Designing a minibinder for orotate phosphoribosyltransferase

The target is orotate phosphoribosyltransferase from Paenibacillus: MDKQNLAKEICSMSKLTGQYRLKTGGLAETYIDHYMFQSDPKLLKRAAGYLEPLIPPGVDVLAGIAVRGIPIATALSLQSQIPAAFVRKHAEPYGTCRQAEGMRIEGKRVSLITDLVDETDELIQRASELRQGGADVKDVIAVIAWNPAAAEELKREGLQLHALYEKDELLNVPKQIED

The starting binder is: GNYEELYMFLFALKAMDITLLSMKREGDKLYLTAKDKKGNIFVGEFDIDVDKDNSLYLAMIYKV

Predicted structure:
């Protein structure tokens, strides 16, 4: 199954809605339920298959951003044989990743894994925390780049975004129609 | 807790045709072993009952 067919299935499963200008002047909202595509085992496996070639050479750890990044990071880890770890917001401000994480990350190259990138603040903060723990964090690998500004925002913080799809590739948004 | 995270992790293992062989709790950690269809063995540990829900938890899985 090719990448375009996967995009169509992800769009169908994720309850995407398009933005339209109604004759009344209102707008319908667009959103994605990114959990839906990860709930289908075959879609999850196929998405990981297309993500694997995007993993930069030399990556030692795939760090899934909890919770929504866990299924795709696990699937990718199993396919690539790169160990996975899972990270989420720490209660301590800008804390160091501790030994309680069960994997030493000091001196390791770590790629952040998530399903969808919209706001970049969490990714930047997780990268900062891992870097304070001694990790080399230079990449974010995602299924969907939802925010078109995300790649530039992440690049400013030393993070290269590797995404399988952009928002527009998933949405067949109709052109606005004037009355 | 972090039971949603554990569920998502276990779901992903199943989606990848990984068979869970054992799961044993020791204190605040969950230790697991699993295998794939090729017979490769994976081990993992998972911080369970992350006491504040707002704390960092760690889960790892490795091929041995």
């Amino acid at each position: 199954m090719d990448k375009q067919n996967l995009a169509k299935e992800i769009c169908s499963m994720s309850k995407l809605t398009g933005q339209y200008r109604l004759k009344t002047g209102g707008l319908a909202e667009t959103y994605i339920d990114h959990y839906m595509f990860q709930s289908d085992p075959k879609l999850l496996k196929r998405a990981a298959g297309y993500l694997e070639p995007l993993i930069p050479p030399g990556v030692d750890v795939l760090a899934g951003i909890a919770v929504r990044g866990i299924p795709i990071a696990t699937a990718l880890s199993l396919q690539s044989q790169i160990p996975a770890a899972f990270v989420r917001k720490h209660a301590e401000p800008y804390g160091t990743c501790r030994q309680a994480e069960g994997m030493r990350i000091e001196g390791k190259r770590v790629s952040l894994i998530t399903d969808l990138v919209d706001e970049t603040d969490e990714l930047i903060q997780r990268a900062s925390e891992l870097r304070q723990g001694g990790a080399d964090v230079k990449d974010v690998i995602a299924v969907i780049a939802w925010n078109p500004a995300a790649a530039e925002e992440l690049k400013r913080e030393g993070l290269q975004l590797h995404a399988l799809y952009e928002k527009d590739e998933l949405l067949n948004v109709p052109k606005q129609i004037e009355d | 807790g972090n039971y949603e995270e554990l569920y998502m992790f276990l779901f992903a293992l199943k989606a990848m045709d990984i068979t869970l062989l054992s799961m044993k709790r020791e204190g605040d950690k969950l230790y697991l072993t699993a295998k794939d269809k090729k017979g490769n063995i994976f081990v993992g540990e998972f911080d369970i009952d992350v006491d504040k829900d707002n704390s960092l938890y760690l889960a790892m899985i490795y091929k041995v």

Every structure and binding outcome here comes from computation, and none from measurement.

We begin in the binder's first helix, where Phe11 rests against target Gln38, Ser39 and Pro41, and Ala12 against target Pro71 and Thr74. True or false: Phe11 to Ser with Ala12 to His strengthens binding?

False; predicted binding gets much weaker, and the starting design remains our baseline. No reliable complex emerges. Histidine may be too bulky for the spot where alanine meets the target helix, though this round cannot separate the two mutations.

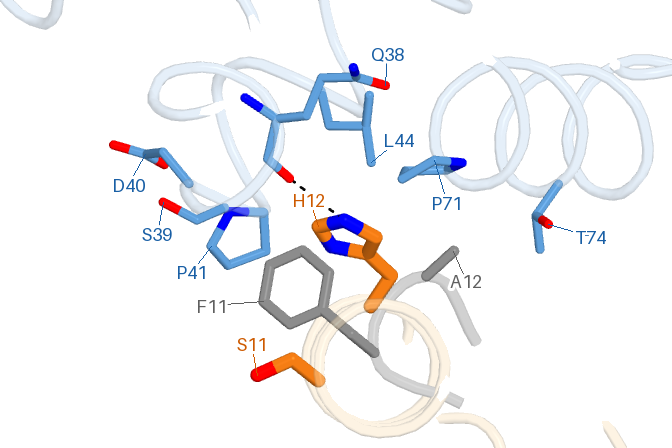
Phe11 to Ser and Ala12 to His near target Gln38, Pro41, Pro71 and Thr74, with old side chains gray, new ones orange and target residues blue. In every panel, a dashed line is a polar contact in that particular model; the discussion ignores those that don't recur across predictions.

Binder Glu4, in the helix, touches target Val67, while binder Asp53, in a loop, grazes target Arg88. How is binding affected by Glu4 to Asp with Asp53 to Glu?

It isn't, really, according to the prediction, so the baseline stays. The shorter Asp4 has no lasting contact, and Glu53 makes a backbone hydrogen bond with target Thr96. Binder Lys37 and Glu45 also approach like charges, target Lys45 and Glu101. Small gains and losses may cancel.

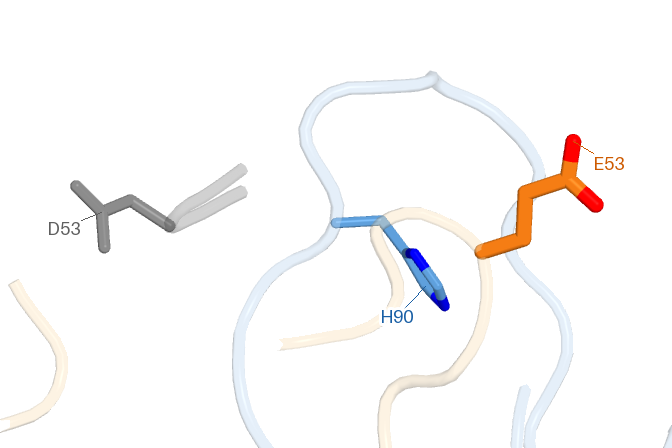
Asp53 to Glu near target His90, with the old binder laid onto the new pose.

Ser55, on the binder's fourth strand, has a backbone hydrogen bond with target Arg88. Is Ser55 to Leu favourable or unfavourable?

Strongly unfavourable in the prediction, and we discard it. The binder cannot be placed with confidence, so contacts offer no explanation. Perhaps this position suits a small polar side chain better than a large greasy one.

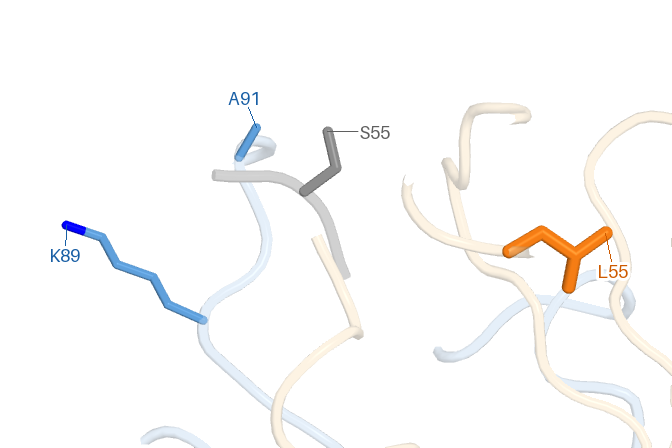
Ser55 to Leu near target Lys89 and Ala91, with the variant laid onto the earlier pose.

Binder Ala12 sits against target Pro71 and Thr74, and binder Phe42, on the third strand, against target Leu78. May I ask whether Ala12 to Glu with Phe42 to Met is bad news?

Yes, very bad news for predicted binding, and neither is kept. No convincing arrangement forms. Burying a carboxylate in the space of a methyl group is probably costly, although losing the aromatic ring could also matter.

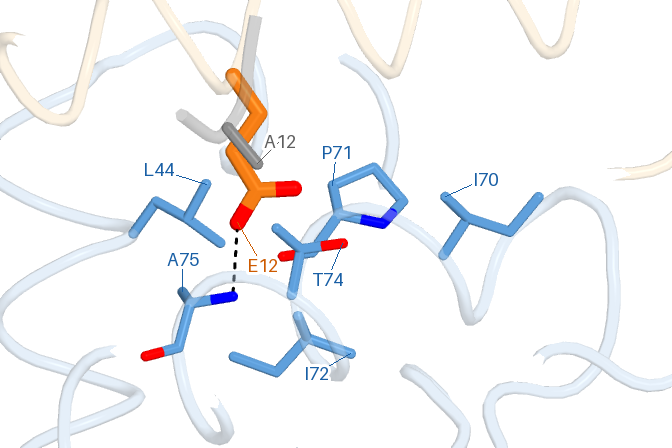
Ala12 to Glu among target Ile70, Pro71, Thr74 and Ala75.

Now take Ala12 to Leu, at that same contact, with Glu45 to Asp, at a third-strand binder position with no regular target partner. Is binding preserved?

No, it is predicted to fall sharply, and the baseline stands. Again there is no dependable complex. Aromatic, acidic and aliphatic replacements for Ala12 have all fared badly, which suggests a size limit, though each came with a second mutation.

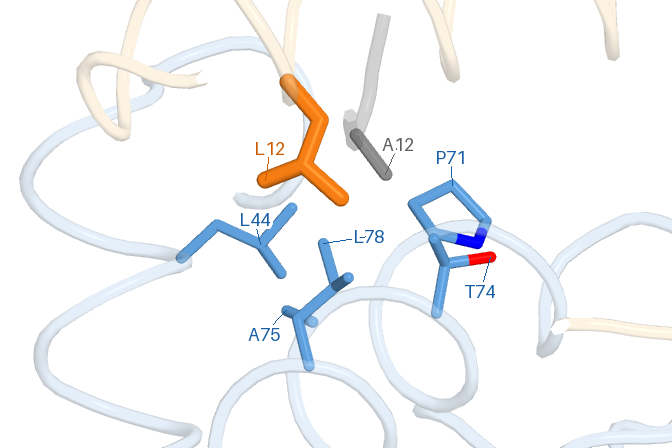
Ala12 to Leu among target Leu44, Pro71, Thr74, Ala75 and Leu78.

In a binder loop, Val50 has no persistent target contact and Asp53 only brushes target Arg88. True or false: Val50 to Gln with Asp53 to Phe strengthens binding?

False; modelled binding is far weaker, and both are dropped. The binder's placement becomes uncertain, which the sparse original contacts do not explain. The mutations might disturb the loop leading into the fourth strand.

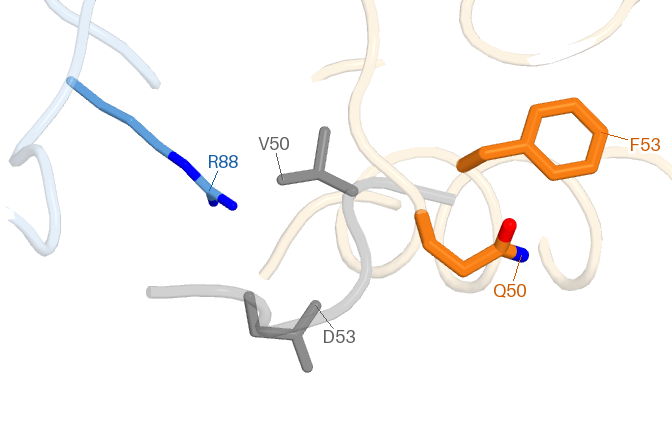
Val50 to Gln and Asp53 to Phe with target Arg88, the variant laid onto the earlier pose.

Binder Glu5 lies against target Val67 and Ile70 and forms a salt bridge with target Arg88. Binder Phe11 covers target Gln38, Ser39 and Pro41. How is binding affected by Glu5 to Arg with Phe11 to Ala?

Very negatively, the prediction says, so we keep the baseline. No trustworthy pose is found. Reversing the charge beside target Arg88 plausibly turns attraction into repulsion, but the loss of the ring may contribute.

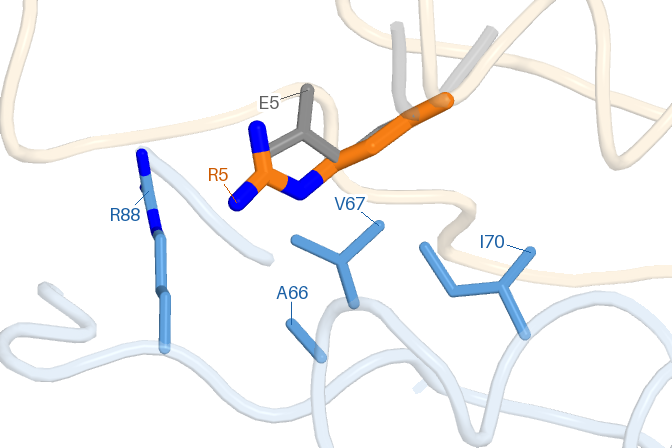
Glu5 to Arg near target Ala66, Val67, Ile70 and Arg88.

Met8, in the binder's helix, nestles among target Tyr35, Val67, Ile70 and Pro71. Would you call Met8 to Tyr favourable or unfavourable?

Neither; it looks neutral in the prediction and is not adopted. Tyr8 retains all four neighbours and adds a hydrogen bond to target Tyr35. There seems to be room for a ring, and the new bond may merely replace one with water.

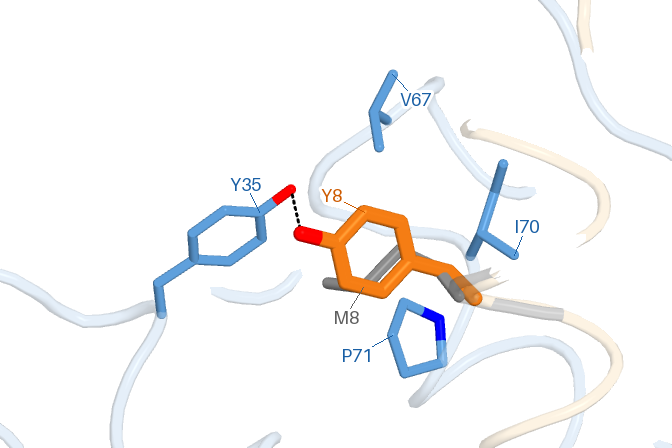
Met8 to Tyr among target Tyr35, Val67, Ile70 and Pro71.

Binder Ile18, in the loop after the helix, leans on target Leu78. If you don't mind my asking, is Ile18 to Val bad news?

No, it's good news: predicted binding improves, and this becomes the baseline. Val18 still touches target Leu78. Elsewhere, binder Met60 gains target Ala85 and binder Met8 loses target Tyr35. The smaller side chain may keep the hydrophobic contact while letting the binder settle more comfortably.

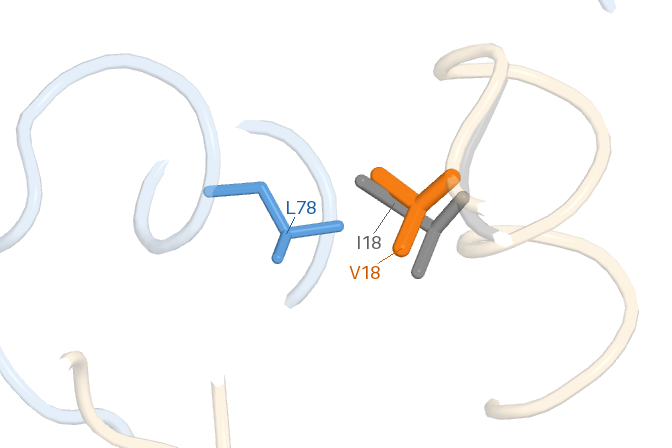
Ile18 to Val beside target Leu78.

Binder Met8 now touches target Val67, Ile70 and Pro71, while binder Ser55 skims target Arg88 and His90. Is binding preserved with Met8 to Glu and Ser55 to Asp?

Preserved and greatly improved, by prediction, so both join the baseline. Glu8 lies against target Ile70 and Pro71, while Asp55 has no stable partner. The binder shifts, bringing its Phe11, Phe42 and Leu58 against target Asp40, Gln81 and Ile70 respectively, and giving up some packing around target Phe86. Added negative charge may suit the region around target Arg88, but no new salt bridge appears, and neither mutation can take sole credit.

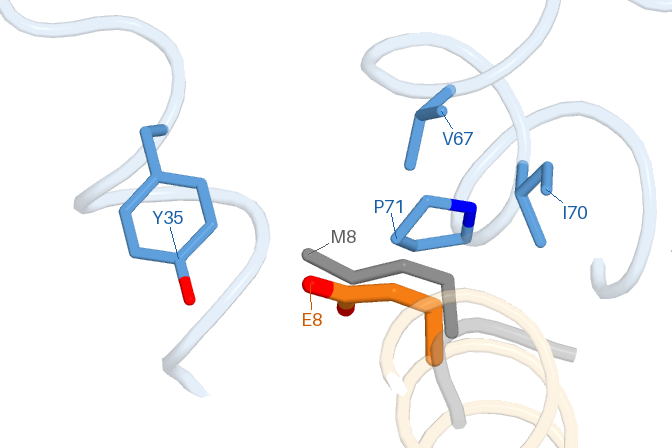
Met8 to Glu near target Tyr35, Val67, Ile70 and Pro71.

Met16, ending the binder's helix, reaches target Lys45, Ala75, Leu78 and Gln79, and binder Phe42 meets target Leu78 and Gln81. True or false: Met16 to Asn with Phe42 to Tyr strengthens binding?

False; computed binding is much weaker, and the baseline holds. Tyr42 keeps target Leu78 and hydrogen bonds to Gln81, but Asn16 reaches only target Ala75 and Leu78. Losing methionine's long nonpolar chain may outweigh both that bond and a new salt bridge from binder Glu45 to target Arg104.

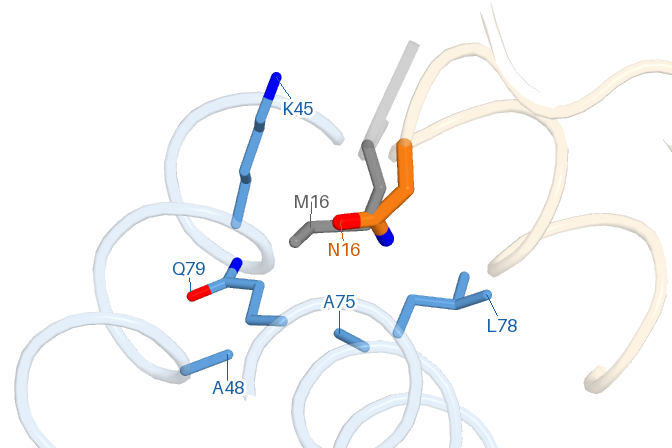
Met16 to Asn near target Lys45, Ala75, Leu78 and Gln79.

Binder Glu5 still pairs with target Arg88. Binder Leu58, on the fourth strand, touches target Ile70 and Phe86 and has a backbone hydrogen bond with that arginine. What do Glu5 to Gly and Leu58 to Ala do to binding?

They are predicted to harm it badly, and we keep neither. Gly5 loses the salt bridge and hardly reaches target Ile70. Ala58 touches target Gly102 and bonds to the backbone of target Phe86. Two anchors are probably weakened at once, and glycine may also loosen the helix.

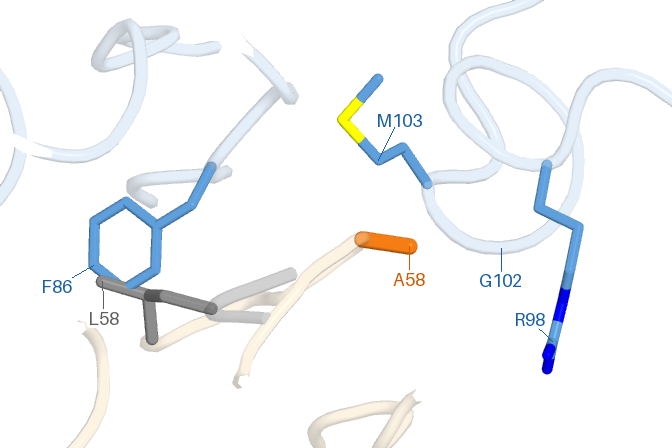
Leu58 to Ala near target Phe86, Gly102 and Met103, with the old binder laid onto the new pose.

Along the strand from Leu58 and its contacts with target Ile70 and Phe86, binder Met60 touches target Met103. Is Leu58 to Val with Met60 to Trp favourable or unfavourable?

Highly unfavourable as modelled, leaving the baseline unchanged. The binder moves, Val58 retains only target Phe86, and Trp60 makes glancing contacts with target Ser77, Pro83, Ala84 and Met103. Valine may lack the reach, or tryptophan may be too large to seat.

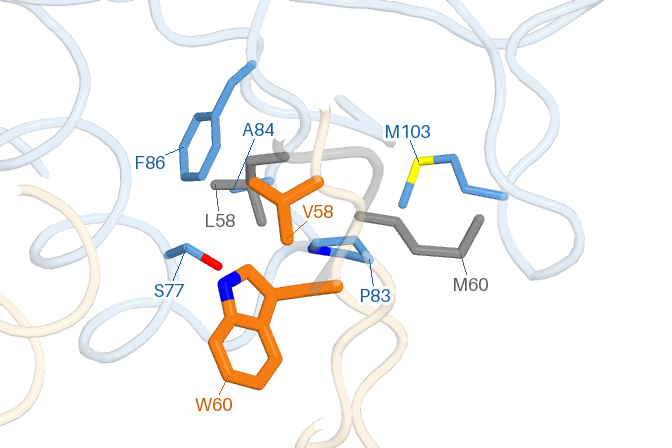
Leu58 to Val and Met60 to Trp near target Pro83, Phe86 and Met103, with the old binder laid onto the new pose.

May I ask whether Leu58 to Asp alone, at the binder's contact with target Ile70, Phe86 and Arg88, is bad news?

Yes, expected binding drops steeply, and the leucine stays. The pose changes, and Asp58 trades all three partners for target Gln99. This single mutation supports the inference that the site needs a nonpolar side chain long enough to span target Ile70 and Phe86.

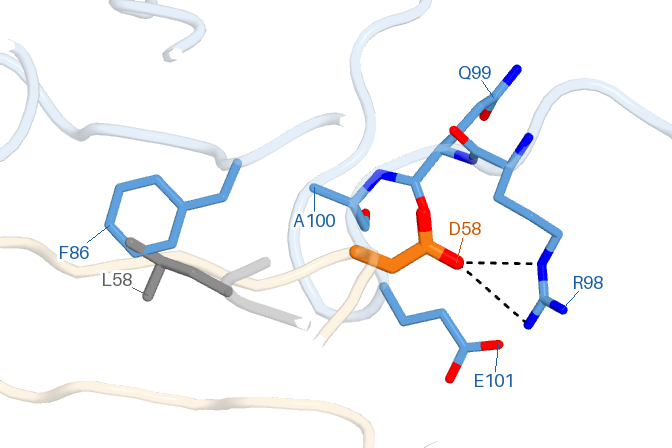
Leu58 to Asp near target Phe86, Gln99 and Glu101, with the old binder laid onto the new pose.

Binder Phe11 now covers target Gln38 through Pro41, plus Leu44, while binder Ala59 pairs with the backbone of target Phe86. Is binding preserved with Phe11 to Glu and Ala59 to Val?

Yes, essentially preserved in the prediction, though the pair is not adopted. Glu11 makes no consistent contact, Val59 keeps the backbone bond, and binder Glu45 and Met60 gain target Arg104 and Ala85 respectively. Either these gains compensate or the ring matters little, which would point to the partners of the earlier Phe11 mutations as the cause of those losses.

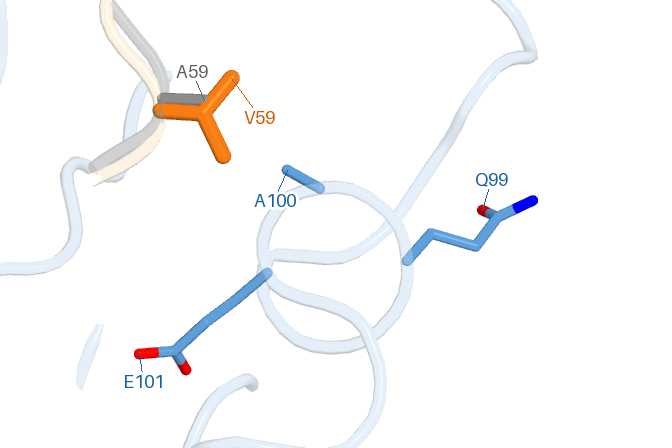
Ala59 to Val near target Gln99, Ala100 and Glu101.

The best design, predicted to bind far better than the start, carries Ile18 to Val, Met8 to Glu and Ser55 to Asp: GNYEELYEFLFALKAMDVTLLSMKREGDKLYLTAKDKKGNIFVGEFDIDVDKDNDLYLAMIYKV

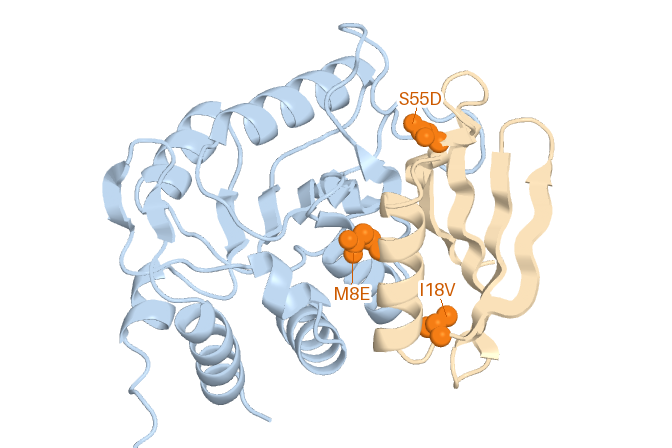
The final complex, with the target pale blue, the binder pale orange and the mutated side chains as orange spheres.

So what does this target want? On the binder's helix, the predictions favor acidic Glu5 facing target Arg88, tiny Ala12 against target Pro71 and Thr74, and long, nonpolar Met16 joining Val18 and Phe42 around target Leu78. They also favor acids at binder positions 8 and 55, tested only together. On the fourth strand, they favor hydrophobic Leu58 across target Ile70 and Phe86, with binder Ala59 and Ile61 bonding to the backbone of target Phe86 and Ala84.

Binder position 11 appears more forgiving. The predictions argue against leucine at 55 and aspartate at 58 and, less certainly because the mutations came in pairs, against enlarging Ala12 or Met60, shortening Met16 or Leu58, and removing the negative charge of Glu5.